The target is a DUF306 domain-containing protein from Alphaproteobacteria.

Target sequence, whose residues take no prefix: MRIAMLAVMAALMAMPDAAQAQEFPFGLEVTLDVPQMAGARRRPTIEVGDNGEAKLDLWCKTGRGQFSVAGDTVIFMPGQLTADVCTPQLAQADDALLANLANVANWKRQGDTVLLIGQSTLRFHVNTN

Starting antibody Fv, with heavy (H:) and light (L:) chains each numbered sequentially: VH: QVQLVQSGAEVKKPGASVKVSCKASGYTLTNLIMHWVRQAPGQGLEWMGWIFPSSGLTNYAQKVQGRVTMTADTSTSTAYMDLRSLRSDDTAVYYCARLGKNATSNVWGQGTTVTVSS VL: DIVMTQTPLSLSVTPGQPASISCKSSQSQHELFFINSVYWYLQKPGQPPQLLIYEISNQVSGVPDRFSGSGSGTDFTLKISRVEAEDVGIYYCMQRGLTPDTFGQGTKVEIK

Predicted complex (target, then binder):
Amino acid sequence: MRIAMLAVMAALMAMPDAAQAQEFPFGLEVTLDVPQMAGARRRPTIEVGDNGEAKLDLWCKTGRGQFSVAGDTVIFMPGQLTADVCTPQLAQADDALLANLANVANWKRQGDTVLLIGQSTLRFHVNTN
Amino acid sequence: QVQLVQSGAEVKKPGASVKVSCKASGYTLTNLIMHWVRQAPGQGLEWMGWIFPSSGLTNYAQKVQGRVTMTADTSTSTAYMDLRSLRSDDTAVYYCARLGKNATSNVWGQGTTVTVSS
Amino acid sequence: DIVMTQTPLSLSVTPGQPASISCKSSQSQHELFFINSVYWYLQKPGQPPQLLIYEISNQVSGVPDRFSGSGSGTDFTLKISRVEAEDVGIYYCMQRGLTPDTFGQGTKVEIK
Repeated sequence: MRIAMLAVMAALMAMPDAAQAQEFPFGLEVTLDVPQMAGARRRPTIEVGDNGEAKLDLWCKTGRGQFSVAGDTVIFMPGQLTADVCTPQLAQADDALLANLANVANWKRQGDTVLLIGQSTLRFHVNTN
Repeated sequence: QVQLVQSGAEVKKPGASVKVSCKASGYTLTNLIMHWVRQAPGQGLEWMGWIFPSSGLTNYAQKVQGRVTMTADTSTSTAYMDLRSLRSDDTAVYYCARLGKNATSNVWGQGTTVTVSS
Repeated sequence: DIVMTQTPLSLSVTPGQPASISCKSSQSQHELFFINSVYWYLQKPGQPPQLLIYEISNQVSGVPDRFSGSGSGTDFTLKISRVEAEDVGIYYCMQRGLTPDTFGQGTKVEIK
């Protein structure tokens, strides 16, 4: 079901990989698709468990949450997060990310690109190791 | 029908504060970001900040950072913007707004005129 | 802060003729925190702004087909294929890809 399986399906059908890539990234880790922010050690990642349990490593904050998925809909519920010392700019970016995750309603995936869609649209890429 | 109804016009002196209310009807306030935008006379739109009512998270424009507090009371579906240490250049119409992606989720209040004069 | 620069600032149009409004971002919109976060508003006299186009090119339901949005990177355009009397007002572009949200200066559209 991973990238190799999607590539094989695409080759057999001469169809775009998107035809077989419509699954929520359970069991995978995703990284927010943004440029590296000044002063940041990392880009935000979310490790998604098989049952939607989420481990969040944001610019400054780390913690847990829960995805609930039904068809093309998704709800994210944040749990407790703890913060490292960071600049006001990175703290505000974390807060914006959390607020927008908490209001997502839909998701889309094409290959390794995952969109979480609410009042704004967040683009993630699946980490392939 | 989703509506945002704001409190009435205010006249204030420099150094005072003002608290504008924004009551939402037709939806619950808890899971949608509420923005505040102002417009000085004869000028364009200026974003002031937002609040996420369910968590109380806020984000403020640097120009008003330190002078503004945005709050929400989810039991009354009302958001508030408190602007302190008023100056004459704070004279504007203040809007609360949901800045969503469609007509039912992009809704603006009617505006609250705040006049700051000696 | 991202600056959204609109041109022209004023536009006088014969009814039935096309109009085009440009909005240039000081930073590429495809490199931002939220994707496709360029919006177009119309503010009619005495009213709050109303949304016409969301996320660059998507028409809001109920907005006439004569309004269209396009663009990528730093350059965005609102087009009105045939201006009508009800289209008068001030048009604003807005970005929400990076905090703080910022608006263009506005383009006043009037009928000559």

All structures and binding outcomes here are computer predictions, not measurements.

Q: What is the predicted verdict on H:F52R+H:K101L+L:I35L: tighter, looser or the same binding?

A: Far looser, so the starting design remains the baseline. There, H:F52 in CDR-H2 rests on the target's helical A99 and A102, H:K101 hydrogen-bonds to G118 and T121, and L:I35 lies against T121 and R123. The mutant cannot be placed reliably. A charge beside the alanines and the loss of lysine's bonding group may both contribute.

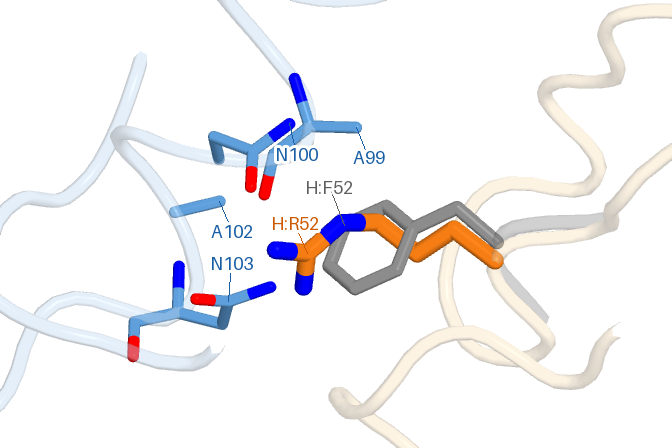
H:F52R overlaid on the baseline pose near A99 and A102, with the old side chain gray, the new one orange and target residues blue. In every panel, a dashed line is a polar contact in that particular model; the description keeps to bonds found in a majority of the models.

Q: How is binding predicted to shift, if at all, with L:L32N+L:F34I?

A: It shifts downward. In CDR-L1, L:L32 only grazes V34, and asparagine finds no lasting partner. Isoleucine keeps the contacts of L:F34 with S120 and L122 but loses N100, suggesting that the ring's reach matters. Elsewhere, L:E55 loses its hydrogen bond to T121, while the H:N31 backbone gains one to N103.

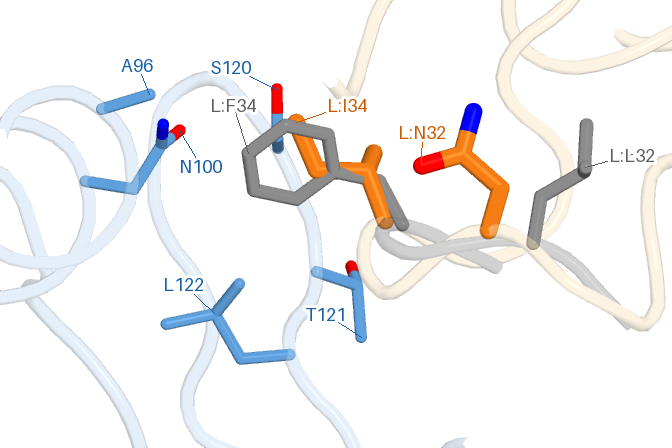
L:L32N+L:F34I with N100, S120 and L122.

Q: Is H:W50V+L:E55S+L:R96H expected to hurt binding?

A: Yes, badly. In the baseline, H:W50 covers A96 and A99, L:E55 in CDR-L2 hydrogen-bonds to T121, and L:R96 in CDR-L3 bonds to S120 and the Q119 backbone. No dependable complex emerges, perhaps because the shorter replacements cannot reach these partners.

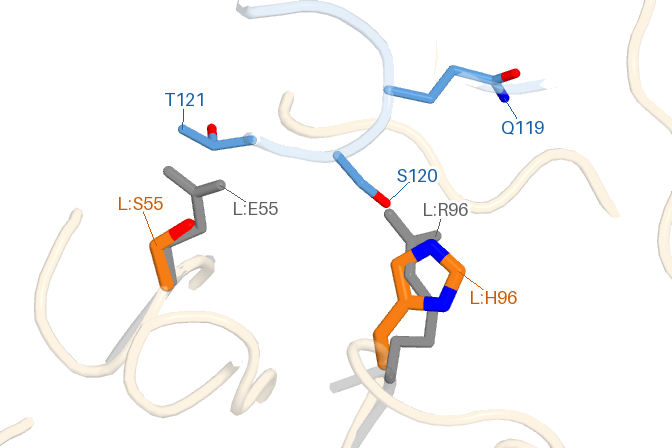
L:E55S+L:R96H on the baseline pose, with Q119, S120 and T121.

Q: Does H:L57Y+L:F34N cost any predicted binding?

A: Yes, a great deal. H:L57 in CDR-H2 originally leans on D95, and L:F34 sits among N100, S120 and L122. The mutant's placement is uncertain, but a small polar amide seems a poor substitute for a ring against leucine.

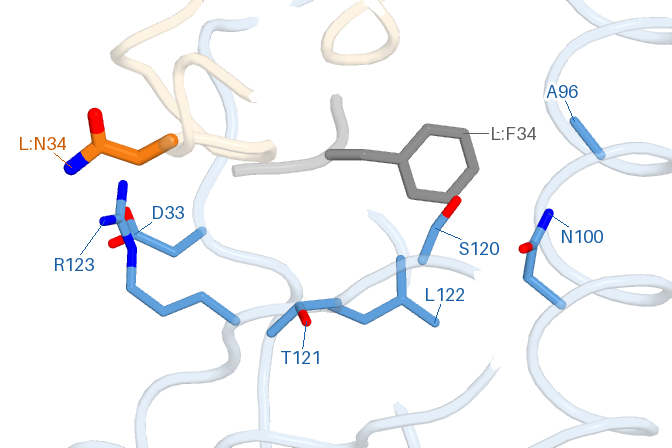
L:F34N on the baseline pose, with N100, S120 and L122.

Q: Is modelled binding tighter, looser or the same with H:I33L+L:E31W?

A: Much looser. In the baseline, the backbone of H:I33 in CDR-H1 hydrogen-bonds to Q119, and L:E31 touches P35 in a target loop. Altered branching might displace that backbone, or tryptophan might crowd the proline, but there is no trustworthy structure to check either idea.

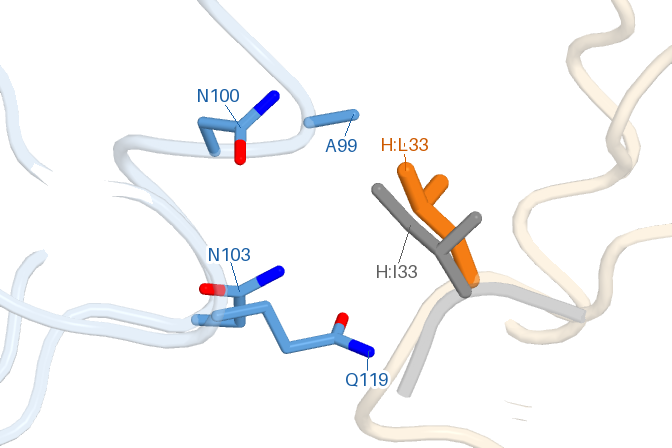
H:I33L on the baseline pose, with A99 and Q119.

Q: Which way, if any, does H:W50F+H:F52L+H:N59E move computed binding?

A: Sharply downward. The original CDR-H2 residues follow a target helix, with H:N59 on Q92, H:W50 on A96 and A99, and H:F52 on A99 and A102. The new contacts cannot be assigned. Alanines leave a shallow surface that broad rings cover well, so shrinking both aromatics plausibly thins the packing.

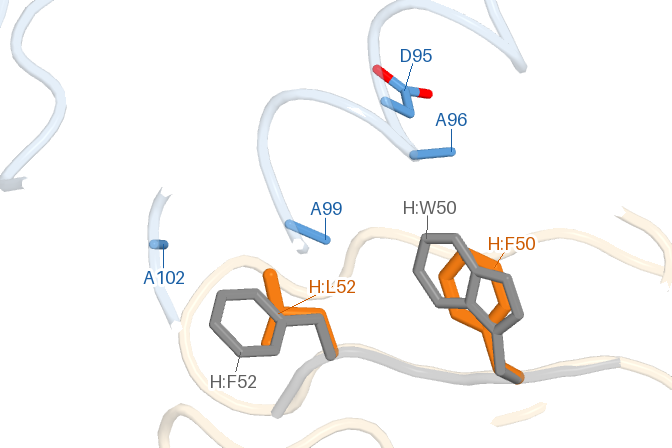
H:W50F+H:F52L on the baseline pose, with A96, A99 and A102.

Q: Does H:I33H+L:I35Q hurt predicted binding?

A: Yes, severely. Both isoleucines make backbone hydrogen bonds, H:I33 to Q119 and L:I35 to the backbone of T121 in a target strand. The mutant yields no convincing arrangement. Its polar side chains may hold those backbones in place less well than branched, hydrophobic ones.

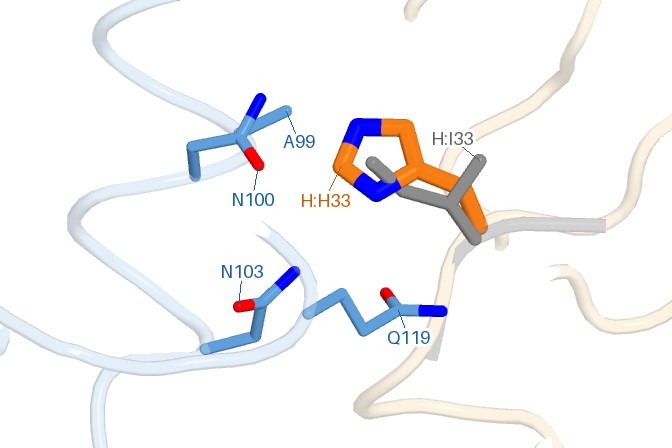
H:I33H on the baseline pose, with N103 and Q119.

Q: Is there an expected binding cost to H:F52Y+L:F34V?

A: Yes, a large one. Tyrosine adds a hydroxyl to the ring that faced A99 and A102, while valine removes the ring that spanned N100, S120 and L122. The second change is chemically more drastic, but the mutant's geometry is unresolved and neither is tested alone.

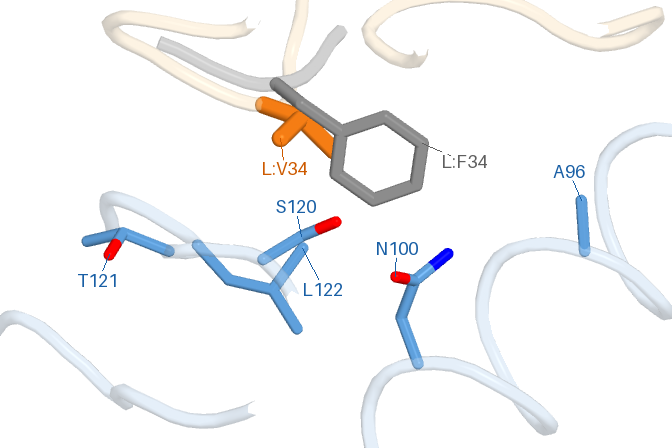
L:F34V with N100, S120 and L122.

Q: What is the computed verdict on H:N31S+H:F52Y+L:I35V: tighter, looser or the same?

A: Looser. H:N31 only brushes N103, whereas serine bonds to it through its own backbone. H:Y52 retains A99 and A102 and adds a hydrogen bond to the A102 backbone. L:V35 keeps isoleucine's backbone bond to T121 and its packing against T121 and R123. These contacts do not explain the decline.

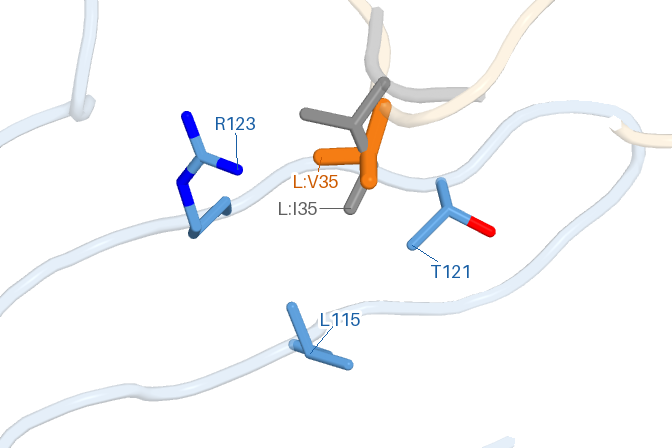
L:I35V with L115, T121 and R123.

Q: How does predicted binding shift, if at all, with H:T58S+L:F34Q?

A: It falls steeply. H:T58 in CDR-H2 hardly meets D95, so suspicion falls on losing the L:F34 ring from N100, S120 and L122. No reliable structure confirms this, but every mutant so far that replaces this ring fares worse.

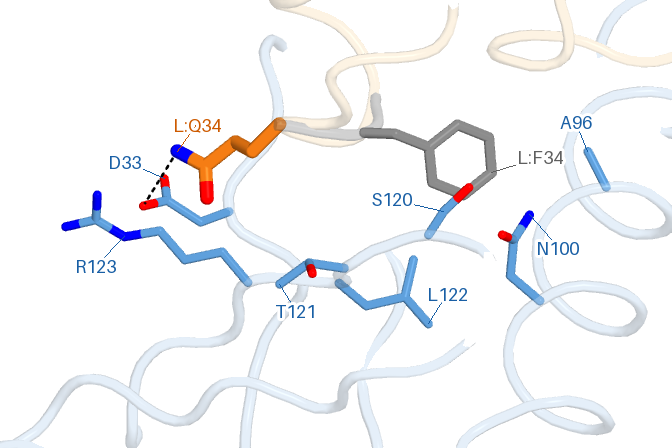
L:F34Q with N100, S120 and L122.

Q: Does H:L32S+L:F33Y hurt modelled binding?

A: Yes, greatly. In the baseline, H:L32 lies against Q119, and L:F33 nestles among the target's L32, W59, A96 and L97. The mutant has no well-defined placement. A hydroxyl may be costly to bury in that hydrophobic pocket, and serine offers less packing surface than leucine.

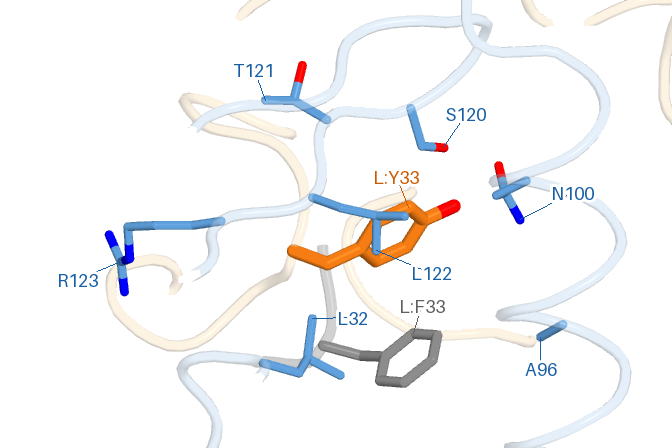
L:F33Y on the baseline pose, with the target's L32, A96 and L122.

Q: Does H:I33Q+H:F52R+L:E31S cost anything in computed binding?

A: Yes, much is lost. The original residues meet Q119, the A99 and A102 pair, and P35, respectively. Where their replacements sit is unclear, but trading two hydrophobic side chains for polar ones probably suits the alanine-rich helix poorly.

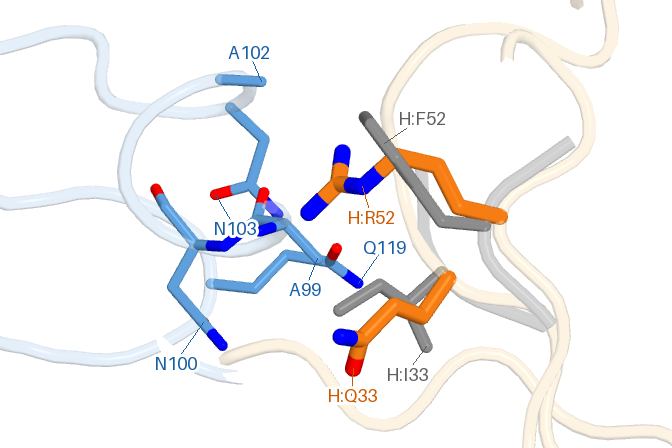
H:I33Q+H:F52R on the baseline pose, with A99, A102 and Q119.

Q: Is H:G100D+H:A103G+L:E31D predicted to bind tighter, looser or the same?

A: Tighter, and this mutant becomes the baseline. In CDR-H3, H:G100 has no stable partner, whereas aspartate hydrogen-bonds to Q119, whose amide suits a carboxylate. Neither H:A103 nor its glycine replacement makes steady contact, and the shorter L:D31 still rests on P35. The backbone of framework residue H:Y60 gains a bond to Q92, while H:K101 loses its bond to T121. The new bonds may help, though no substitution can be credited individually.

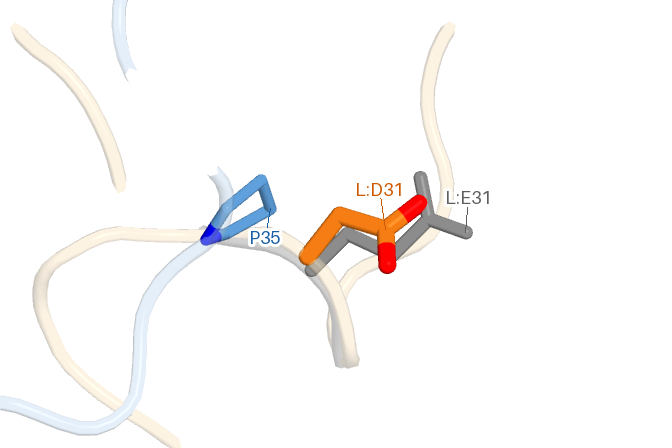
L:E31D with P35.

Q: Which way, if any, is binding expected to move with H:L57W+L:D31T+L:F34V?

A: Far downward from the new baseline. Tryptophan exchanges leucine's D95 contact for P78, L98 and A99, and threonine stays on P35. L:V34 keeps only S120, giving up N100 and L122. Extra bulk in CDR-H2 apparently fails to offset the missing CDR-L1 ring, and could itself be harmful.

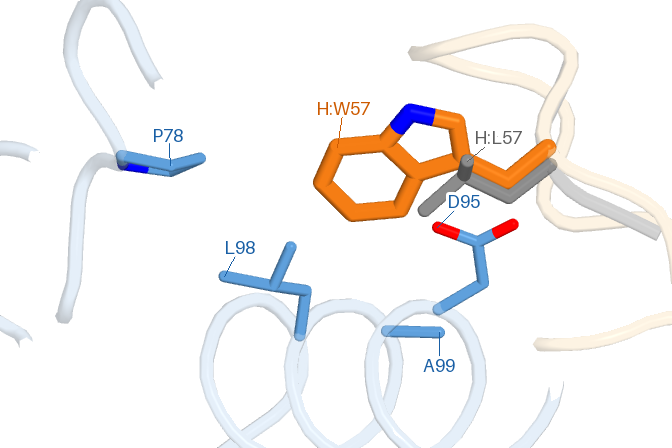
H:L57W with P78, D95, L98 and A99.

Q: Is H:N31H+H:I33V predicted to hurt binding?

A: Yes, by a wide margin. H:N31 skims N103 and Q119, and histidine skims only N103. In this baseline H:I33 presses against A99 and Q119; valine loses that packing but preserves the backbone bond to Q119. The H:Y60 bond to Q92 also disappears. Isoleucine's extra carbon may therefore fill useful space.

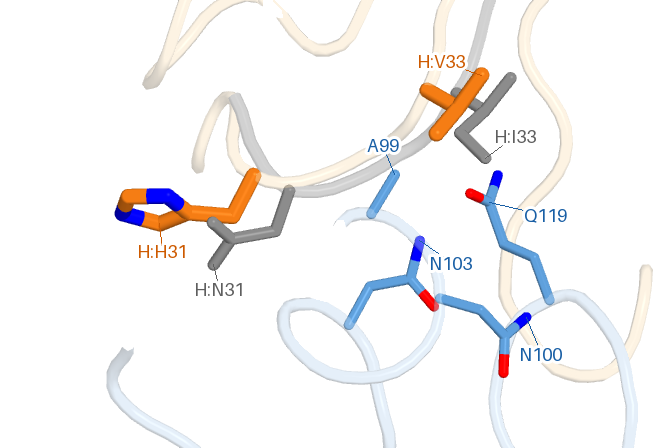
H:N31H+H:I33V with A99, N103 and Q119.

Q: Does H:I33H+H:D100H cost any modelled binding?

A: Yes, the loss is large. Both baseline residues hydrogen-bond to Q119, and H:I33 also fits against it and A99. Two imidazole rings might overcrowd this spot, although the mutant complex is too uncertain to show it.

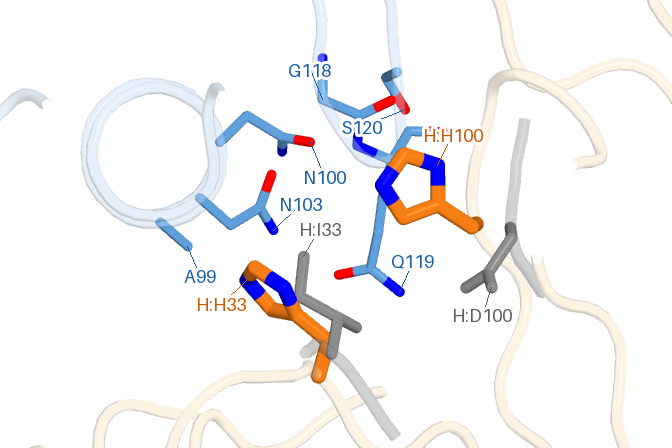
H:I33H+H:D100H on the baseline pose, with A99 and Q119.

Q: What is the predicted verdict on H:F52Y+H:L99R: tighter, looser or the same?

A: Tighter, and both substitutions are kept. H:L99 in CDR-H3 scarcely reaches Q119, whereas arginine bonds to it through its own backbone and also to the Q119 backbone through its side chain. H:Y52 extends the ring's packing from A99 and A102 to N103, which gains hydrogen bonds with H:N31 and H:K101. In exchange, H:D100 and L:R96 lose their bonds to Q119, and L:F33 leaves the target's L32. Since H:F52Y also appears in mutants that fare worse, the gain may depend on arginine or on the combination.

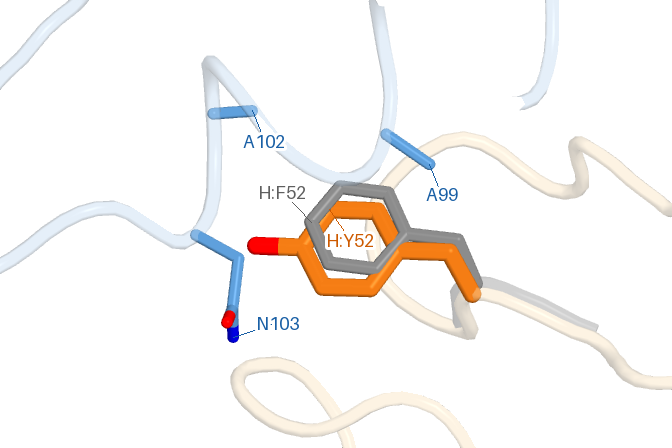
H:F52Y with A99, A102 and N103.

The best design overall carries H:F52Y+H:L99R+H:G100D+H:A103G+L:E31D. Its interface is confidently modelled, and it is predicted to bind far better than the start.

Final sequence: VH: QVQLVQSGAEVKKPGASVKVSCKASGYTLTNLIMHWVRQAPGQGLEWMGWIYPSSGLTNYAQKVQGRVTMTADTSTSTAYMDLRSLRSDDTAVYYCARRDKNGTSNVWGQGTTVTVSS VL: DIVMTQTPLSLSVTPGQPASISCKSSQSQHDLFFINSVYWYLQKPGQPPQLLIYEISNQVSGVPDRFSGSGSGTDFTLKISRVEAEDVGIYYCMQRGLTPDTFGQGTKVEIK

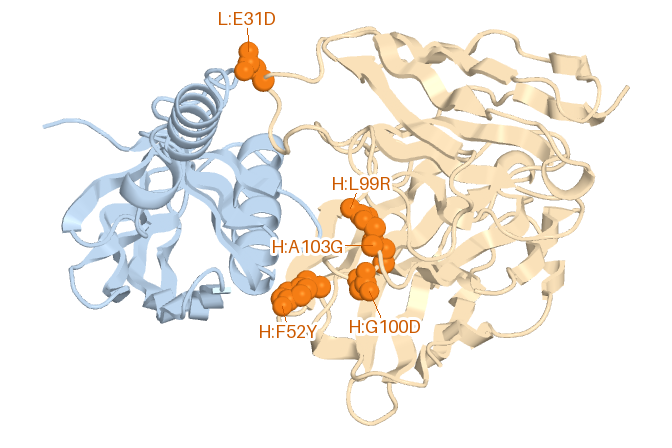
The final complex, with the target pale blue, the binder pale orange and side chains that differ from the start as orange spheres.

Against this target, the predictions favor broad rings on the alanine-rich helix: H:W50 over D95, A96 and A99, and tyrosine or phenylalanine at H:52 over A99 and A102. H:L57 packs alongside, while H:N59 and the H:Y60 backbone bond to Q92. In CDR-L1 they favor phenylalanines, with L:F33 in the pocket around W59 and L97, and L:F34 across N100, S120 and L122.

Along the target's loop and strand, they favor hydrogen bonds supported by close packing. Isoleucines at H:33 and L:35 present their backbones to Q119 and T121, H:R99 engages Q119, and H:K101 lies between N103 and G118. Acidic side chains complete the interface, with L:E55 bonding to T121 and L:D31 forming a salt bridge with R123.

The predictions discourage replacing L:F34 or either isoleucine, even conservatively, shrinking H:W50, putting arginine at H:52, or adding a hydroxyl to L:F33. Every mutant combines substitutions, so these preferences for individual positions remain inferences.